The starting design is an antibody Fv that sits against helices, strands and loops of a HIT domain-containing protein from Bacillales, touching it with both chains.

Target sequence: MSNCPFCHPHLDPSQRIIAENDTCYFLMHDREQDVLVGSGVIVPKQHRATTFELTPTEWSDTYTLLHDAKSFLEETYGPDGYTLGWNVGTASNQTVPHAHLHIIPRYADGPHAGKGLRHWLKRPE

Starting design: VH: EVQLEESGPELVKPGASVKISCKASGYTRFFHQINWLRQKPGQGLEWIGWVASKKSFYNEKFKDKATLTADTSSSIVYMHLSSLTSDDNAVYFCTRDEIGIYKNYWGEGTLLTVSS VL: DILMTQTPLSLPVSLGDQASISCRSSQSLLDDGGTSYLEWYLQKPGQSPTLLIYKASNRASGVPDRFSGSGSGTDFTLKISRVEAEDLGVYYCFQNLQYPLTFGAGTKLEVK

All structures and binding effects described here are predicted by computation, not measured. Binder residues carry H: for the heavy chain or L: for the light chain, while target residues have no prefix. Numbering is sequential along each chain rather than by an antibody scheme.

In CDR-H3, H:I99 rests against R16, M28, D30 and Q33, and H:D97 forms a salt bridge with R16. CDR-H1 lies along the helix bearing D68, F72 and E75, while CDR-H2 covers H10, I17 and E20. The light chain meets the loop around P13 and pairs charges with R31 and D34. Each variant is built on the incumbent, the best design so far, and compared with it.

## Variant 1: H:I99L

Problem: What happens when H:I99L exchanges a CDR-H3 isoleucine for its isomer?

Solution: H:I99L is predicted to bind far worse, so isoleucine stays. Besides nestling among R16, M28, D30 and Q33, the original residue hydrogen-bonds to Y77 through its backbone. The leucine variant cannot be placed with confidence. Since both side chains are hydrophobic and equal in size, the position of the branch probably matters.

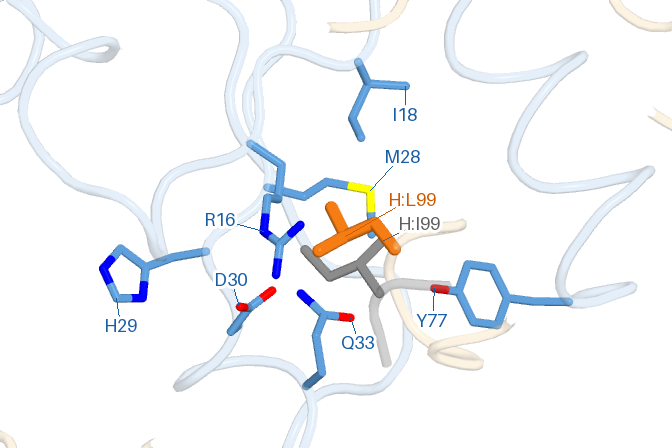
H:I99L is shown with the old side chain in gray, the new one in orange, and target residues including R16, M28, D30 and Y77 in blue. In every panel, a dashed line is a polar contact in that particular model; the description keeps to bonds found in a majority of the models.

## Variant 2: H:S53K

Problem: How does H:S53K fare, putting a positive charge in CDR-H2 near the acidic E20?

Solution: H:S53K scores below the incumbent and is dropped. Serine only grazes E20, and with lysine the model finds no reliable arrangement. A long side chain may be hard to accommodate here, even beside an opposite charge.

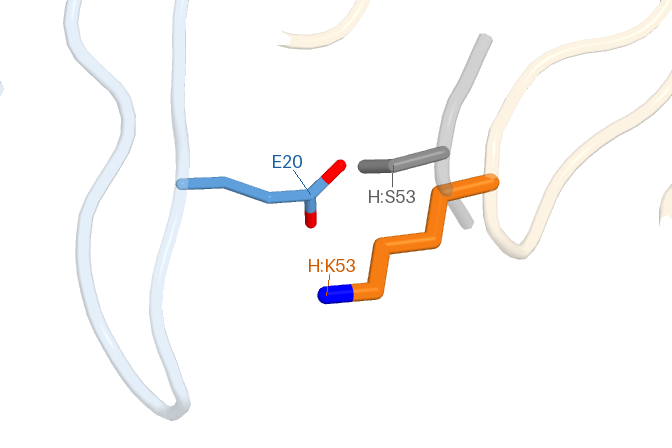
H:S53K is shown beside target residue E20.

## Variant 3: H:F30E

Problem: What follows when H:F30E replaces an aromatic ring in CDR-H1 with an acid?

Solution: H:F30E is predicted to be severely damaging, and the incumbent stands. Phenylalanine lies against D68, S71 and F72 on the target helix, whereas the glutamate variant's placement is uncertain. The swap plausibly sacrifices hydrophobic contact with F72 while bringing a repelling charge toward D68.

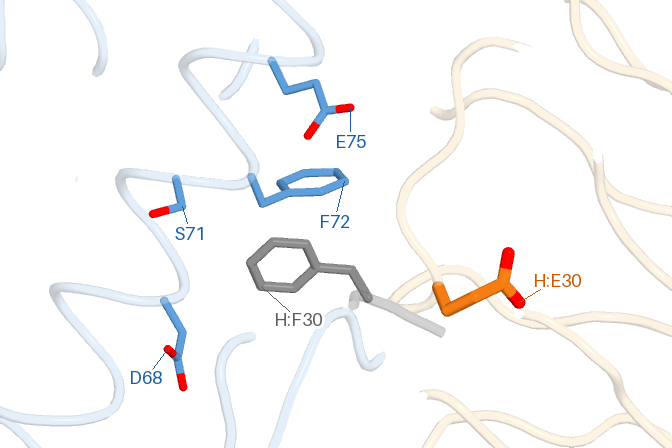
H:F30E appears with target residues D68, S71, F72 and E75.

## Variant 4: H:F57Y

Problem: Does adding a hydroxyl to a CDR-H2 ring through H:F57Y make a difference?

Solution: H:F57Y scores about level with the incumbent and is not adopted. Either ring leans on H10 and L11, and the hydroxyl finds no new partner.

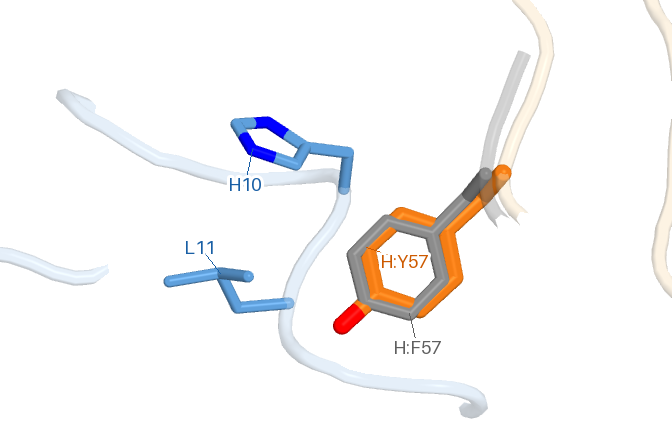
H:F57Y is shown with target residues H10 and L11.

## Variant 5: L:Y37R

Problem: What does L:Y37R do by trading tyrosine for arginine in CDR-L1?

Solution: The L:Y37R variant is expected to be a much stronger binder and becomes the incumbent. Tyrosine only skims S14, H29 and R31. Arginine settles against S14 and D30, hydrogen-bonding to the former and forming a salt bridge with the latter. These polar links seem to outweigh the nearby positive charge of R16. Elsewhere, H:R29 loses its hydrogen bond to S71, and H:I99 its contact with D30.

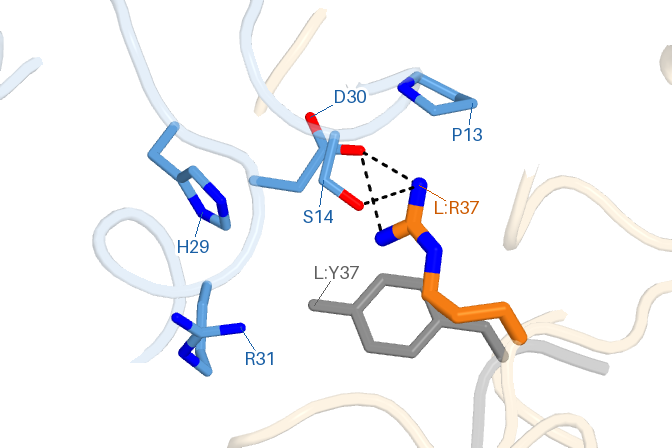
L:Y37R appears among target residues S14, H29, D30 and R31.

## Variant 6: L:R37K

Problem: How does lysine compare at the same position, in L:R37K?

Solution: L:R37K is predicted to be tolerated, with no clear gain, so arginine remains. Lysine keeps the hydrogen bond to S14 and the salt bridge with D30, giving up some packing but avoiding the close approach to R16. This suggests that the useful feature is a positive group able to reach both partners.

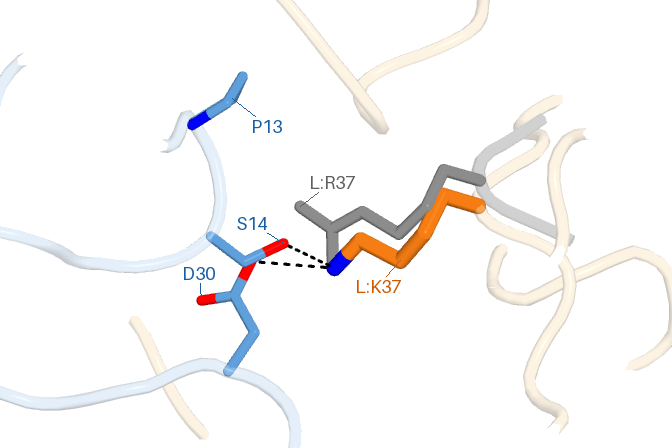
L:R37K is shown with target residues P13, S14 and D30.

## Variant 7: L:G33I

Problem: What comes of giving a CDR-L1 glycine a branched side chain with L:G33I?

Solution: L:G33I leaves the design about as likely to bind, by the model, and glycine is retained. Isoleucine rests on R31, which glycine hardly reaches. L:D32 also gains a salt bridge with R31, and H:R29 recovers its hydrogen bond to S71. Added contacts do not always yield a better prediction.

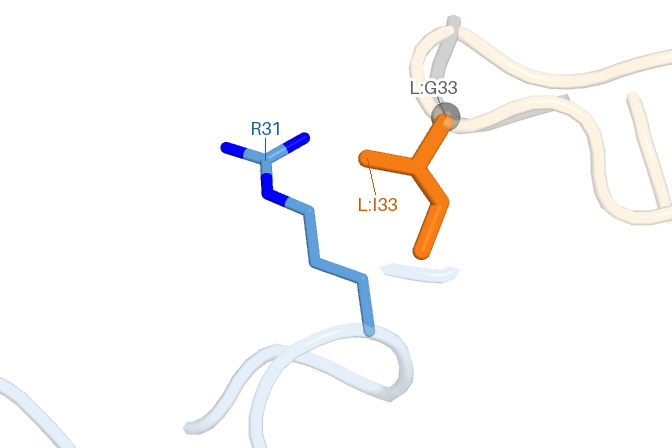
L:G33I is shown next to target residue R31.

## Variant 8: H:T28S

Problem: How does removing a methyl group in CDR-H1, through H:T28S, affect the design?

Solution: H:T28S scores about the same as the incumbent, which keeps its threonine. That residue lies against E75, while serine merely brushes it, so the contact appears to contribute little.

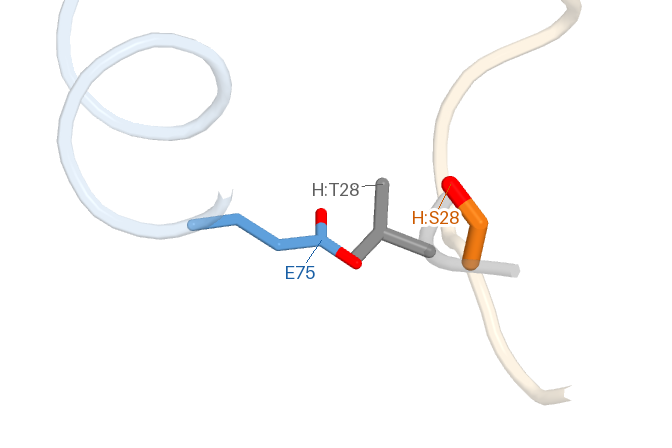
H:T28S appears beside target residue E75.

## Variant 9: H:K54L

Problem: What happens when H:K54L makes a charged CDR-H2 residue hydrophobic?

Solution: Predicted binding is essentially unchanged by H:K54L, and lysine stays. Both side chains rest on E20, so leucine may stand in for the hydrocarbon stretch of lysine.

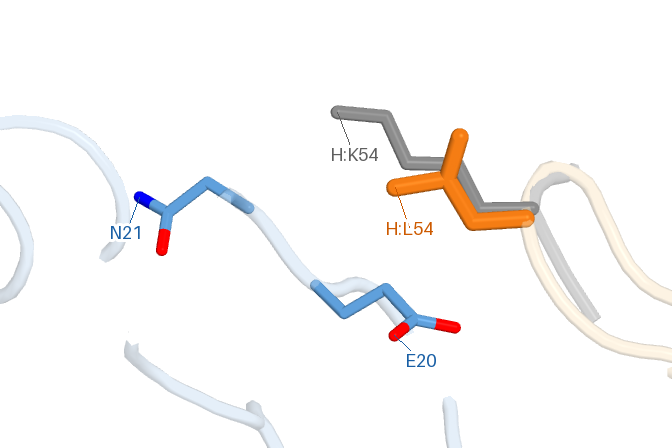
H:K54L is shown with target residues E20 and N21.

## Variant 10: L:Y99F

Problem: What is the effect of L:Y99F, which takes the hydroxyl off a CDR-L3 tyrosine?

Solution: The L:Y99F variant is expected to be a weaker binder and is set aside. Phenylalanine preserves tyrosine's packing against L11 and P13 and also reaches H10. The hydroxyl seems to matter, but the contacts do not reveal why.

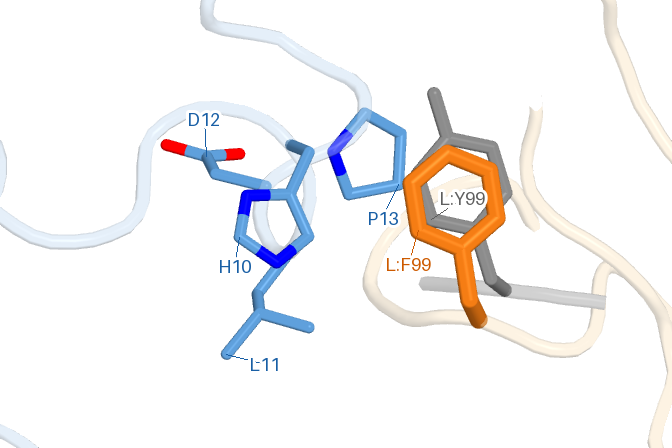
L:Y99F appears with target residues H10, L11, D12 and P13.

## Variant 11: H:F30I

Problem: How does a branched aliphatic side chain compare with the CDR-H1 ring in H:F30I?

Solution: H:F30I is predicted to be advantageous and joins L:Y37R in the incumbent. Isoleucine keeps contact with D68 and F72, lets go of S71 and picks up I18 and A19 on a target strand. Nearby, H:H32 shifts from F72 to I18 and H:Q33 meets R16, while H:I99 regains D30. Taken with the glutamate result, this suggests a hydrophobic site where a compact side chain fits between helix and strand.

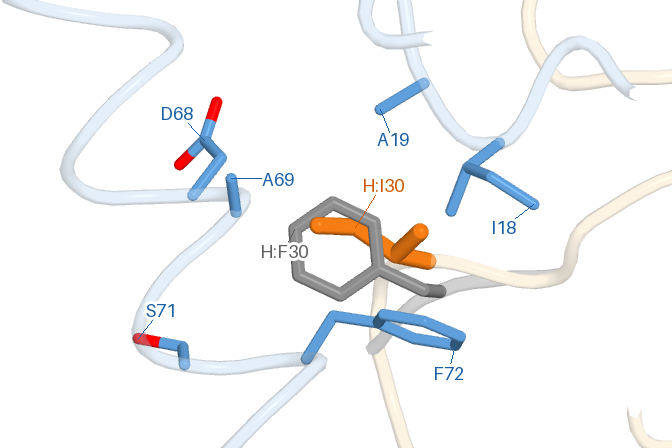
H:F30I is shown among target residues I18, A19, D68 and F72.

## Variant 12: H:H32S

Problem: What follows when H:H32S shrinks a CDR-H1 histidine to serine?

Solution: H:H32S scores above the incumbent and is carried forward. Histidine and serine both touch I18, so the contacts alone leave the gain unexplained. The smaller residue may simply fit more easily against the strand.

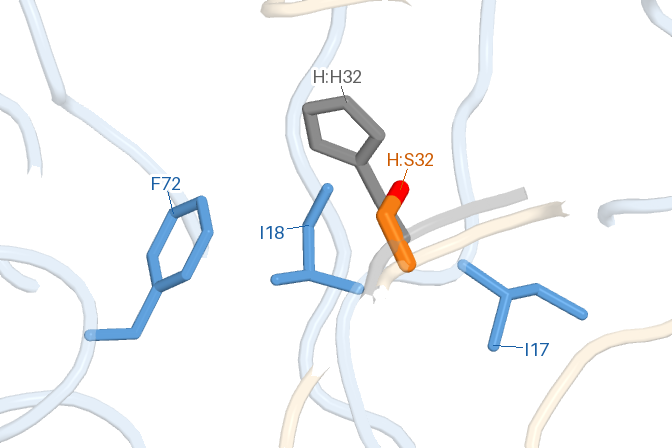
H:H32S appears with target residues I17, I18 and F72.

## Variant 13: H:I99E

Problem: How does H:I99E fare, placing a CDR-H3 acid near both R16 and D30?

Solution: H:I99E makes the design less likely to bind, by the model, and is discarded. Glutamate loses isoleucine's packing against R16, M28 and Q33, along with the backbone hydrogen bond to Y77. It still touches D30, whose matching charge probably repels it. As with leucine, the site seems to prefer isoleucine's particular shape.

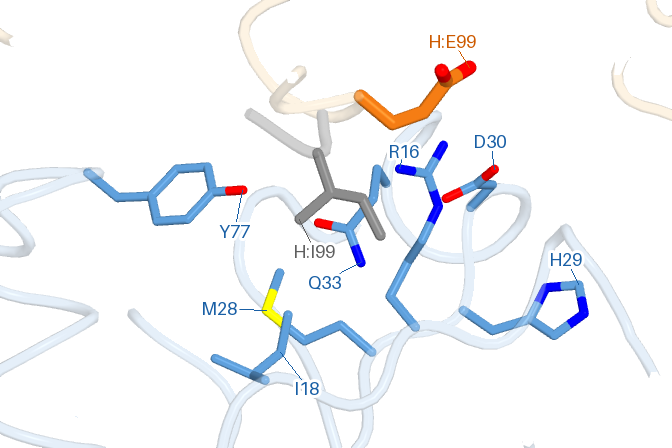
H:I99E is shown with target residues R16, M28, D30, Q33 and Y77.

## Variant 14: H:S53R

Problem: What does H:S53R do by bringing arginine into CDR-H2?

Solution: H:S53R is predicted to bind far worse, so serine remains. Where serine just skirts E20, arginine forms a salt bridge with D68. However, H:I30 loses contact with I18, H:Q33 with R16, and H:A52 with I17. A long, positive side chain here may push the heavy chain off the strand, which would also fit the lysine result.

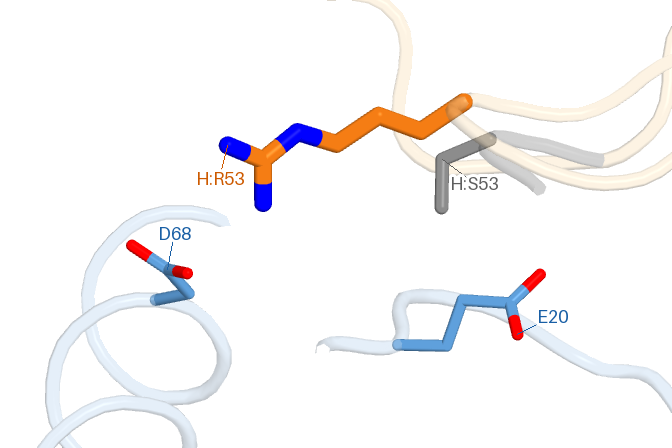
H:S53R appears with target residues E20 and D68.

## What this target wants from a binder

The best design carries H:F30I + H:H32S + L:Y37R. It scores far above the starting design, and its interface is predicted with confidence.

Final design: VH: EVQLEESGPELVKPGASVKISCKASGYTRIFSQINWLRQKPGQGLEWIGWVASKKSFYNEKFKDKATLTADTSSSIVYMHLSSLTSDDNAVYFCTRDEIGIYKNYWGEGTLLTVSS VL: DILMTQTPLSLPVSLGDQASISCRSSQSLLDDGGTSRLEWYLQKPGQSPTLLIYKASNRASGVPDRFSGSGSGTDFTLKISRVEAEDLGVYYCFQNLQYPLTFGAGTKLEVK

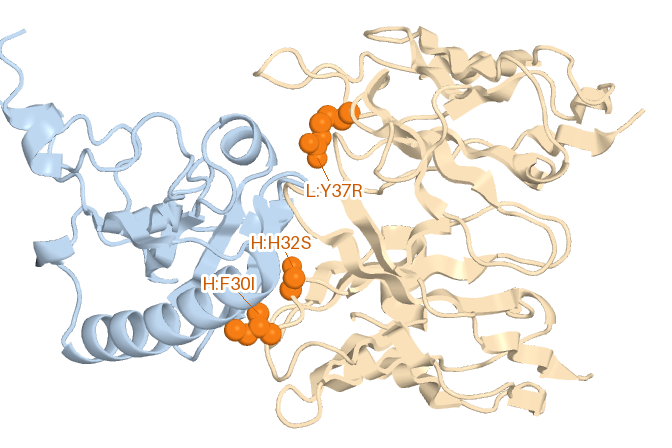
The whole final complex is shown with the target in pale blue, the binder in pale orange, and the side chains changed by H:F30I + H:H32S + L:Y37R as orange spheres.

The predictions favor a positive side chain at L:37, either arginine or lysine, to engage S14 and D30. They favor isoleucine at H:99, against R16 and M28, and at H:30, between I18 and F72. Serine is preferred at H:32 and H:53, and tyrosine at L:99 over L11 and P13. The modelled interface also retains salt bridges from H:D97 to R16 and from L:K55 to D34, though no swap tests them. Positions H:28, H:54, H:57 and L:33 accept the alternatives tried without clear benefit.

The predictions argue against glutamate at H:30 or H:99, leucine at H:99, phenylalanine at L:99, and long, positive side chains at H:53. They also suggest that a new salt bridge is a poor trade if it costs packing along the strand from R16 to I18.